Interviewer: The target is a PTS EIIB type-3 domain-containing protein from Clostridium, possibly just one domain of it: MIVYFCCAGGPTSMFFANCAKKIFKNEDKIYVDNIRKVVSKYEAGELREYDLIFAQGTGFTATKTFFEENHFKEYVDMVYLLPQVTFNLPKFKEFLDPYNIPCRALTVEECADVFKDLKKAKRVFGDLAERYNLEFKEDLSNTKVKFG

The starting design is a 93-residue minibinder: SLLDILNRPPTDEEAKELVVEFQEKAKAANGDLIELMVISLRLEQILARSGEPVSSKTDDEITVRFEKHGIKYILSKKGRVSLYKDGKLLKEQ

A model of the two together, with the target as the first chain:
């Protein structure tokens, strides 16, 4: 029930994960945090009230040790690579395909469009929504997120 | 525009130009988080080709450094983004 969003620097995947949950009607049932905190709280049973977890982290680290320490085989259902780390998609697939964890690289255009266009949001996140019975908001044109 | 087309590690001069272009586009975005995210993705995509950034976190801020070109982001708890080049603050709101 964990979806991993990864990027180069940290803030961009956190922004993206927080924005992505807002496209769904049940956004308050989606927990967002870095992968290490997510795994710690998940194993402690502290996240049971949530229907879905968005974990964020780096996409530069694609090692056996990293995936094993964060229990990707047991807990992670999907990986989205943000545009900064799409070069590393083959490495993610090398370690995660044996776990049957789908990995998808997003373009910059997809990252922008999923918050503005319901058809494109469904194209990118439709499989996720079906898997977790998520319901998209009916109109994304009024979904606004600002700093502060 | 370099933010739109550069597809390889930047030179130091190109990194300077990228920062200037980023500042102009971030100002034009006027606090729109989706627009800021898009231009940030472009900038980070280019800069990460020069090496993995180094990040740190406090209760109030996340700091990300692209060491090769002397570029630093700070994201505050209130969601404000500050951009530095070679230790000099380029104003971002």
């Amino acid at each position: 029930m964990i979806v991993y969003f990864c990027c180069a620097g940290g803030p961009t995947s956190m922004f993206f994960a927080n924005c992505a949950k807002k496209i769904f009607k049940n956004e308050d049932k989606i927990y967002v945090d870095n992968i290490r905190k997510v795994v710690s709280k998940y194993e402690a049973g502290e996240l049971r009230e949530y229907d879905l977890i968005f974990a964020q982290g780096t996409g530069f680290t694609a090692t056996k040790t990293f995936f094993e320490e964060n229990h990707f085989k047991e807990y992670v259902d999907m990986v989205y690579l943000l545009p900064q780390v799409t070069f590393n998609l083959p490495k993610f697939k090398e370690f995660l395909d044996p776990y049957n964890i789908p990995c998808r690289a997003l373009t910059v255009e997809e990252c922008a469009d999923v918050f503005k266009d319901l058809k494109k949001a469904k194209r990118v996140f439709g499989d996720l929504a079906e898997r977790y019975n998520l319901e998209f908001k009916e109109d994304l044109s009024n979904t606004k997120v600002k700093f502060g | 525009s370099l933010l739109d087309i550069l597809n390889r590690p930047p030179t130091d001069e190109e990194a300077k130009e990228l920062v200037v272009e980023f500042q102009e586009k971030a100002k034009a975005a006027n606090g729109d988080l989706i627009e800021l995210m898009v231009i940030s993705l472009r900038l980070e995509q280019i800069l990460a080709r020069s090496g993995e950034p180094v990040s740190s976190k406090t209760d109030d801020e996340i700091t990300v450094r692209f060491e090769k070109h002397g570029i630093k982001y700070i994201l505050s708890k209130k969601g404000r983004v500050s951009l530095y080049k070679d230790g000099k603050l380029l104003k971002e709101q």

Where do they meet?

Designer: The binder's second helix lies across the target's Thr12, Phe16, Gln84 and Phe115, and the loop after it reaches the target's Ala8 and Phe60. All the structures and binding changes here are computed predictions, not observations.

Interviewer: The first round puts methionine in place of Lys57 and glutamine in place of Arg80. What happens?

Designer: This is expected to be a stronger binder, and it becomes the current lead. Neither original strand residue has a steady contact, nor does Gln80, but Met57 packs against the target's Pro11, Met14 and Phe147. A flexible, nonpolar chain plausibly suits that patch better than a charged one. The binder's Ser55 also gains a hydrogen bond to the target's Gly9 backbone.

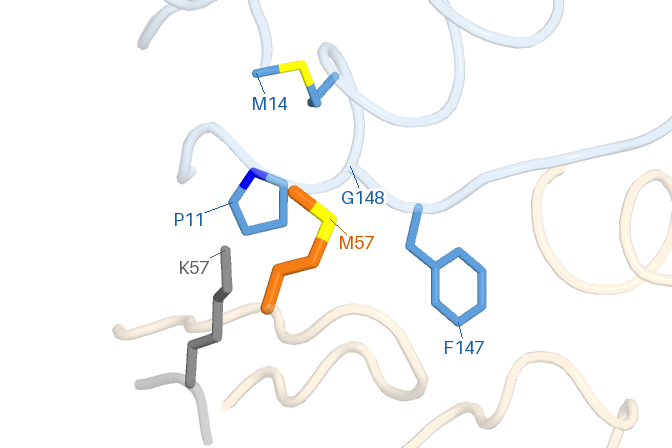
Methionine in place of Lys57 near the target's Pro11, Met14 and Phe147, with the old side chain gray, the new one orange and target residues blue. Dashes in these pictures mark polar contacts in a single prediction; the text goes by what most predictions agree on, which may be fewer bonds.

Interviewer: And methionine in place of Leu33, with histidine in place of Arg42?

Designer: A weaker binder is expected. In the second helix, position 33 trades the target's Val145 for Phe15 and Phe147, while His42 only grazes the target's Val108, where arginine packs. The binder's Met57 also loses the target's Met14. Either change could be responsible.

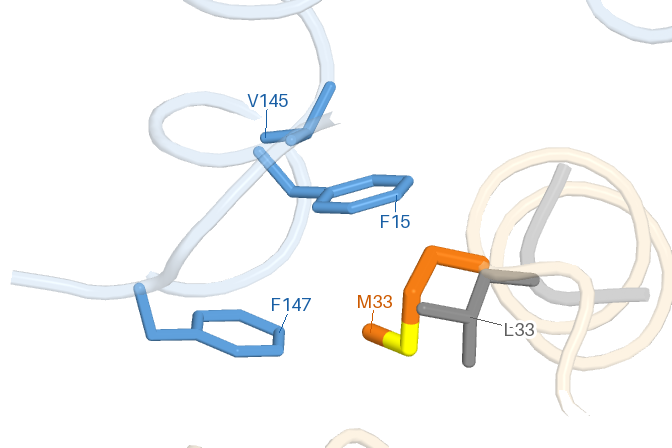
Methionine in place of Leu33, beside the target's Phe15, Val145 and Phe147.

Interviewer: What about valine in place of Met37, lysine in place of Leu41 and tryptophan in place of Thr58?

Designer: We should expect a much weaker binder, with no reliable bound arrangement. In the current lead, Met37 touches the target's Phe15, Phe16 and Phe115, and Leu41 its Thr12, Leu82, Pro83 and Cys111. Shortening one and charging the other probably spoils that largely nonpolar packing, though the bulky loop tryptophan may contribute.

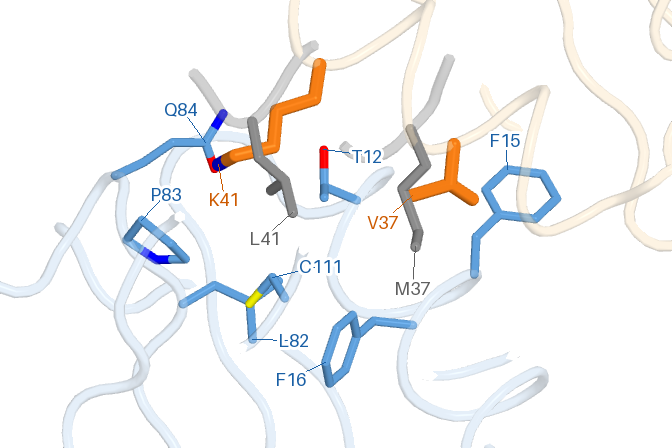
Lysine in place of Leu41 and valine in place of Met37, near the target's Thr12, Phe15, Phe16 and Cys111.

Interviewer: Next comes serine in place of Ala48 and leucine in place of Ile62.

Designer: That pair is expected to make a much weaker binder. Ser48 still touches the target's Phe60. Leu62, on the second strand, keeps the target's Pro11 and Phe147 but loses Phe15, and the binder's Ser55 loses its hydrogen bond. Branching may matter, although these modest losses hardly explain so large a drop.

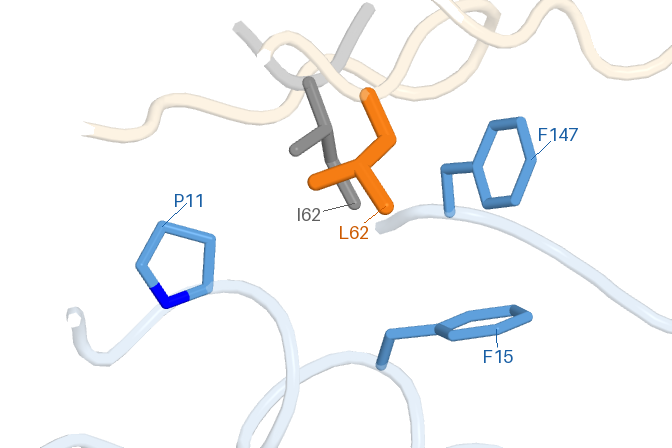
Leucine in place of Ile62, with the target's Pro11, Phe15 and Phe147.

Interviewer: How about lysine in place of both Arg65 and Gln80?

Designer: The binder is expected to be about as strong as before, so the current lead stays. Neither strand position touches the target steadily, before or after.

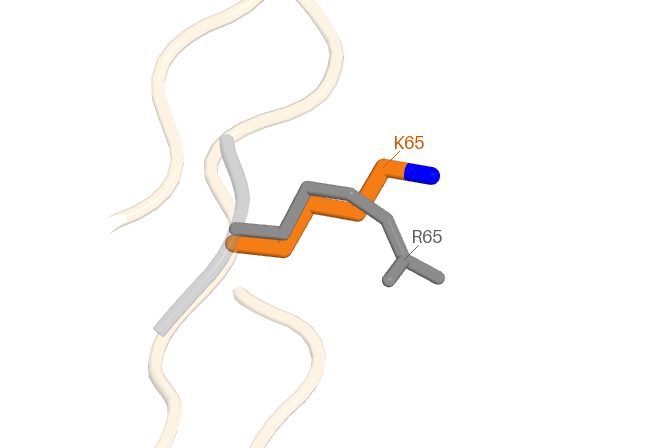
Lysine in place of Arg65, with no target residue close enough to draw.

Interviewer: And tyrosine in place of both Leu33 and Leu75?

Designer: Expect a far weaker binder, with no convincing placement on the target. The leucines rest against the target's Val145 and Phe147 respectively, and one or both rings may be too large for the space.

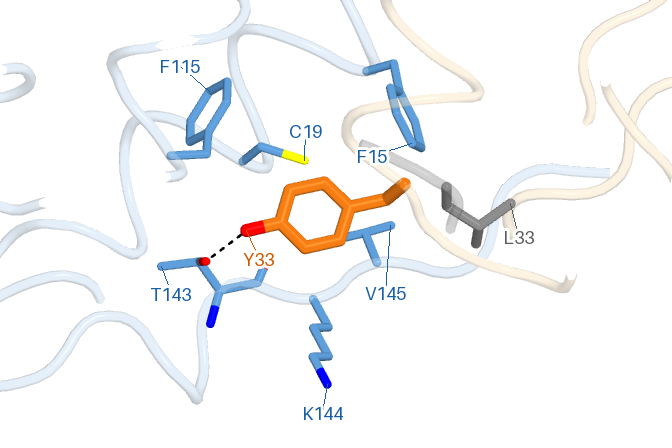
Tyrosine in place of Leu33, near the target's Phe15, Phe115 and Val145.

Interviewer: Suppose we put methionine in place of Glu35, isoleucine in place of Leu41 and leucine in place of Asp59.

Designer: The prediction is a much weaker binder whose position is uncertain. Glu35 and Asp59 only brush the target, so suspicion falls on the well-packed Leu41. Isoleucine branches nearer the backbone and may fit poorly, but it is not tested alone.

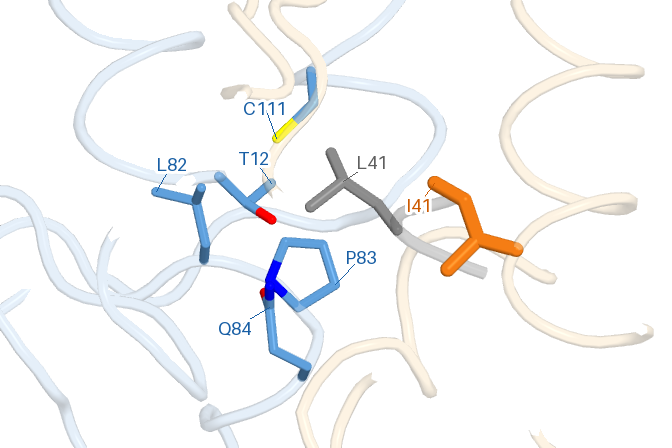
Isoleucine in place of Leu41, overlaid on the earlier pose near the target's Thr12, Pro83 and Cys111.

Interviewer: What follows from glutamate in place of Leu75 and lysine in place of Ser76?

Designer: This too is expected to be a far weaker binder, with no dependable pose. On the third strand, Leu75 packs against the target's Phe147 and Ser76 skims it. Charges beside that nonpolar ring may be costly.

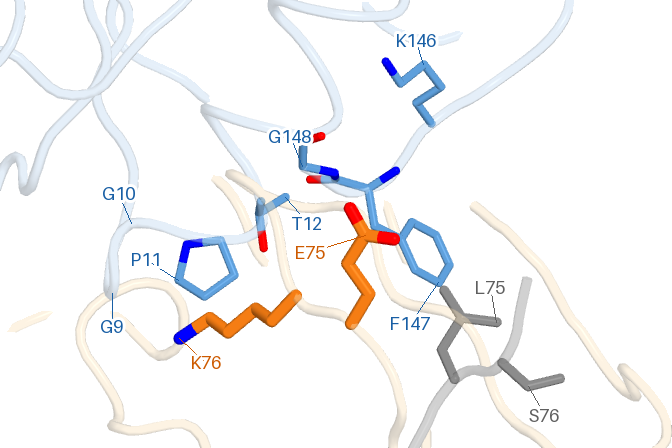
Glutamate in place of Leu75 and lysine in place of Ser76, overlaid on the earlier pose near the target's Pro11 and Phe147.

Interviewer: Now threonine in place of Leu41, tyrosine in place of Glu52 and isoleucine in place of Leu75?

Designer: A much weaker binder is expected, and no clear complex emerges. Threonine is shorter and more polar than Leu41, and tyrosine removes the carboxylate with which Glu52 hydrogen-bonds to the target's Thr58. Position 75, against the target's Phe147, changes shape too, so the causes cannot be separated.

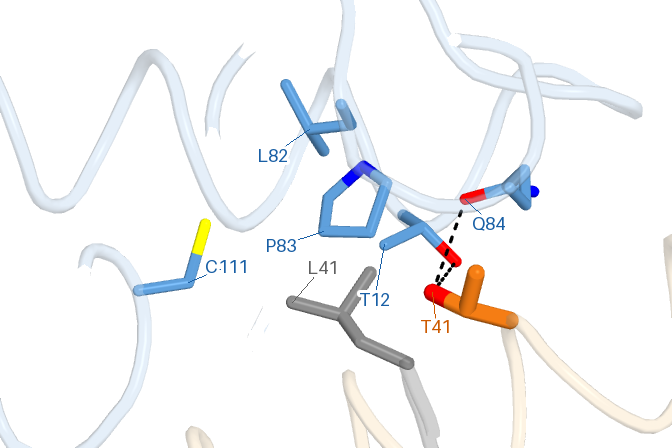
Threonine in place of Leu41, beside the target's Thr12, Leu82, Pro83 and Cys111.

Interviewer: What of glycine in place of Leu33 and asparagine in place of Asp86?

Designer: This is expected to be a much stronger binder, and it takes over as the current lead. Leucine's packing on the target's Val145 disappears, and glycine only grazes its Phe15 and Phe147. Nearby, the binder's Asp32 gains a salt bridge to the target's Lys144, and the binder's Ile34 moves from Val145 to Phe15 and Lys144. Some contacts go, including the hydrogen bond from the binder's Glu44 to the target's Thr12. Since loop position 86 has no steady contact either way, I infer that removing bulk lets the helix settle better.

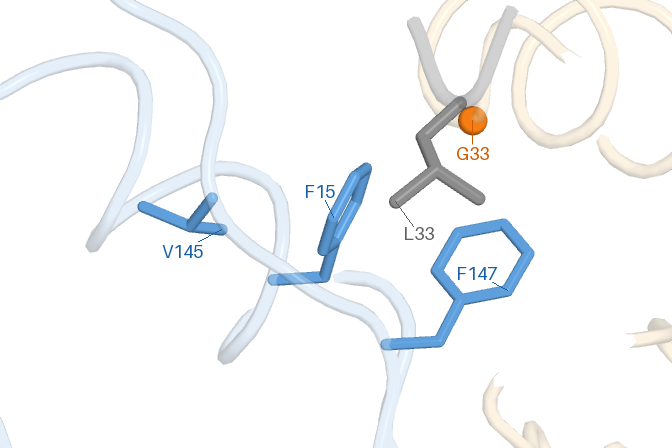
Glycine in place of Leu33, near the target's Phe15, Val145 and Phe147.

Interviewer: Then histidine in place of Gln23, isoleucine in place of Leu75 and threonine in place of Ser82?

Designer: The result is expected to be a stronger binder, and all three carry forward into the current lead. Leu75 has no steady contact by this stage, whereas Ile75 packs against the target's Pro11 and Phe15. Positions 23 and 82 stay out of contact. The pose shifts, and the binder's Asn30, Gly31 and Gly33 gain backbone hydrogen bonds with the target's Lys146, Phe147 and Val145 respectively, while the binder's Glu35 loses a salt bridge. Ile75 also appears in the previous threonine variant, so its effect seems to depend on its company.

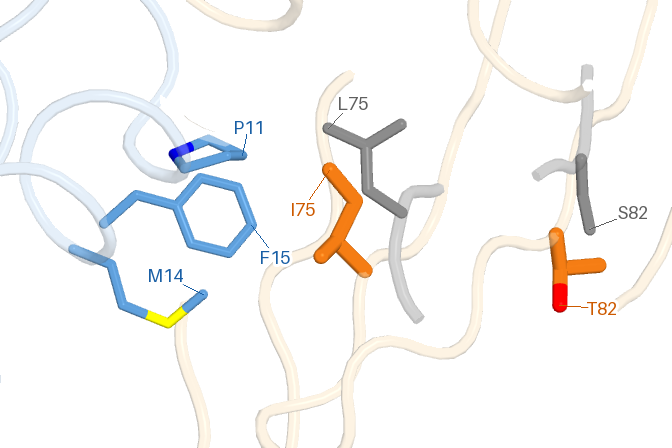
Isoleucine in place of Leu75 and threonine in place of Ser82, with the old binder overlaid on the new pose near the target's Pro11, Met14 and Phe15.

Interviewer: How does it fare with threonine in place of Glu44, tryptophan in place of Lys77 and tyrosine in place of Lys78?

Designer: It is expected to be a far weaker binder. In the current lead, Glu44 on the second helix hydrogen-bonds to the target's Gly9 and Thr12 backbone and to its Thr12 and Gln84 side chains. Threonine keeps only Gln84. In the binder's loop, Trp77 touches the target's Gly148 but gives up the salt bridge to its Asp33, and Tyr78 loses the backbone bond with Gly148. The pose shifts, and new helix packing apparently cannot compensate.

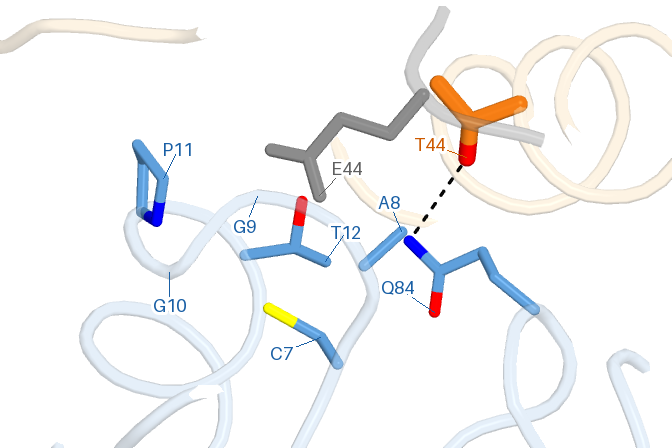
Threonine in place of Glu44, near the target's Gly9, Thr12 and Gln84.

Interviewer: And isoleucine in place of Gly31, tryptophan in place of Gly33 and valine in place of Pro53?

Designer: Expect a much weaker binder that finds no reliable position. Both glycines pair with the target's backbone, an approach that large side chains probably obstruct. The change at Pro53 may also disturb packing on the target's Ala8 and Phe60.

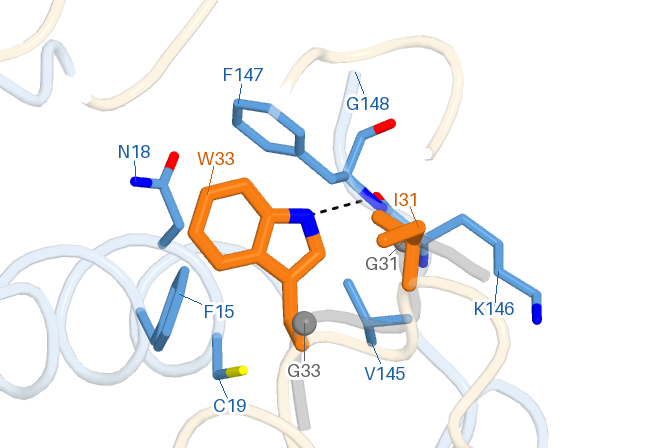
Tryptophan in place of Gly33 and isoleucine in place of Gly31, near the target's Phe15, Val145 and Phe147.

Interviewer: What about serine in place of Pro53 and arginine in place of Ile75?

Designer: A far weaker binder is predicted, again without a trustworthy pose. Both original residues make nonpolar contacts. Serine loosens the loop, and arginine brings a long, charged chain toward the target's Pro11 and Phe15, so either could hurt.

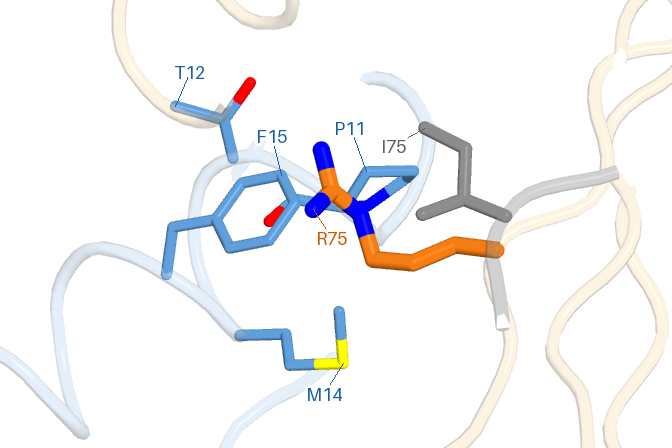
Arginine in place of Ile75, overlaid on the earlier pose near the target's Pro11, Met14 and Phe15.

Interviewer: Valine in place of Ile34, with lysine in place of Glu44?

Designer: That is expected to be a much weaker binder, and its placement is unresolved. Lysine reverses the charge and cannot accept hydrogen bonds as glutamate does. Valine may also reduce the packing Ile34 makes on the target's Phe115 and Lys116.

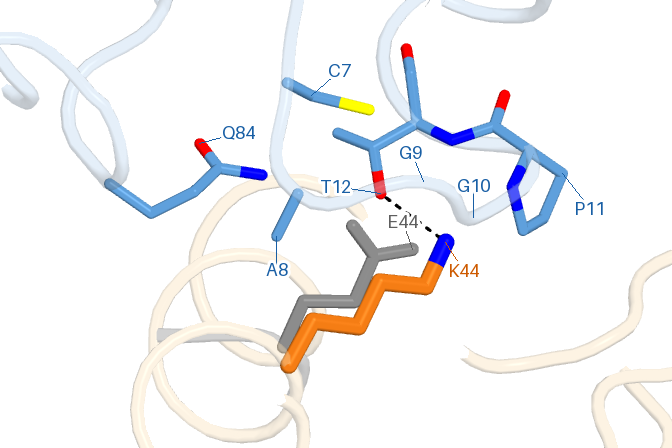
Lysine in place of Glu44, beside the target's Gly9, Thr12 and Gln84.

Interviewer: And arginine in place of Asn30, with glutamine in place of Glu44?

Designer: Here the expectation is a far weaker binder. Arg30 loses the backbone bond to the target's Lys146. Gln44 holds the target's Gln84 but loses Gly9 and Thr12, and as the pose shifts the binder's Ser40 loses Thr12 too. Glutamine has glutamate's length, which suggests the carboxylate itself matters.

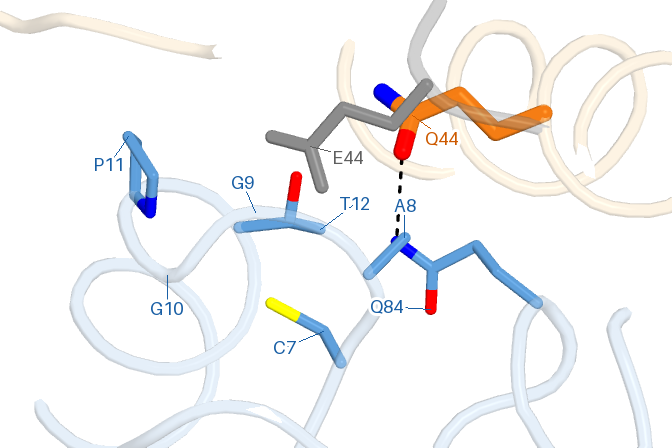
Glutamine in place of Glu44, with the target's Gly9, Thr12 and Gln84.

Interviewer: What happens with isoleucine in place of both Gly31 and Lys77?

Designer: They are expected to yield a much weaker binder with no settled pose. Ile31 may crowd the backbone pairing with the target's Phe147, and Ile77 cannot form a salt bridge with the target's Asp33.

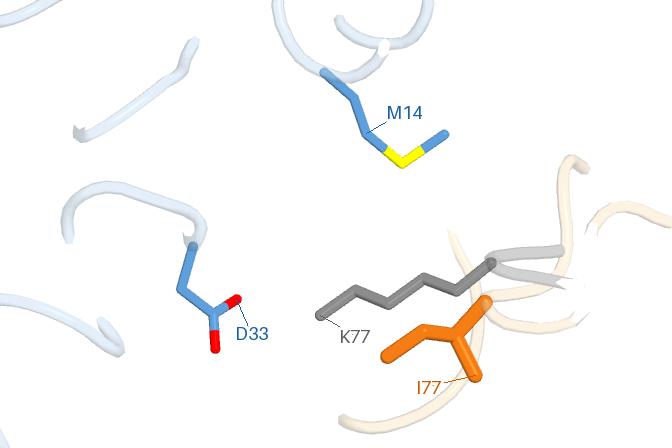
Isoleucine in place of Lys77, overlaid on the earlier pose near the target's Met14 and Asp33.

Interviewer: And histidine in place of Glu44, with methionine in place of Glu52?

Designer: This is expected to be a far weaker binder. Met52 keeps the packing on the target's Phe60, but His44 merely rests against the target's Gln84, making none of glutamate's hydrogen bonds. The pose shifts, and the binder's Asn30 and Gly31 lose their backbone bonds. Losing the carboxylate seems the likelier cause.

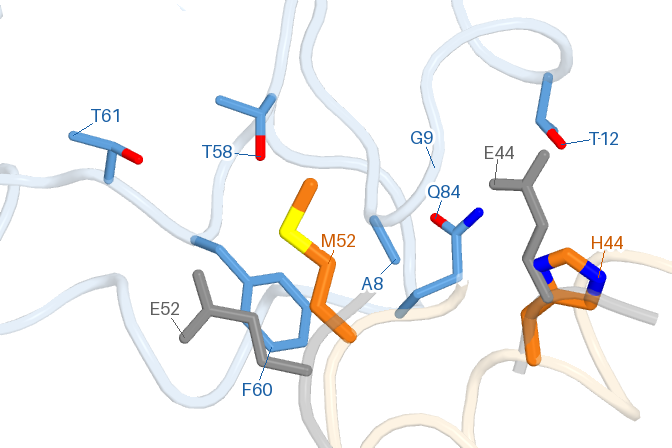
Histidine in place of Glu44 and methionine in place of Glu52, near the target's Gly9, Thr12, Phe60 and Gln84.

Interviewer: Which design is best overall?

Designer: The lead from round eleven, carrying His23, Gly33, Met57, Ile75, Gln80, Thr82 and Asn86. It is expected to be a much stronger binder than the start, and its interface is predicted with confidence: SLLDILNRPPTDEEAKELVVEFHEKAKAANGDGIELMVISLRLEQILARSGEPVSSMTDDEITVRFEKHGIKYIISKKGQVTLYKNGKLLKEQ

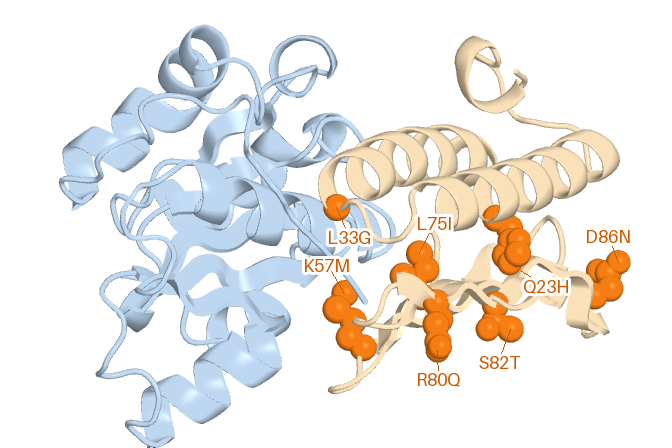
The final complex, with the target pale blue, the binder pale orange and side chains that differ from the start as orange spheres.

Interviewer: What does this target want from a binder?

Designer: The predictions favor a glutamate at binder position 44, bonding to the target's Gly9, Thr12 and Gln84, with the binder's Ser40 also holding Thr12. They favor glycines at binder positions 31 and 33, where the backbone pairs with the target's tail.

Around these, they favor closely fitted nonpolar side chains on the binder: Met37 against the target's phenylalanines, Leu41 against its Pro83 and Cys111, Ile62 and Ile75 against its Pro11, and Pro53 against its Phe60. The binder's Met57 ends up on the target's Asn34 and Gly57, while the binder's Lys77 and Asp59 form salt bridges with the target's Asp33 and Lys37.

They disfavor bulk at binder positions 31 and 33, charge at 41 or 75, and replacing Leu41 or Glu44. Because the changes come in groups, each of these preferences remains an inference.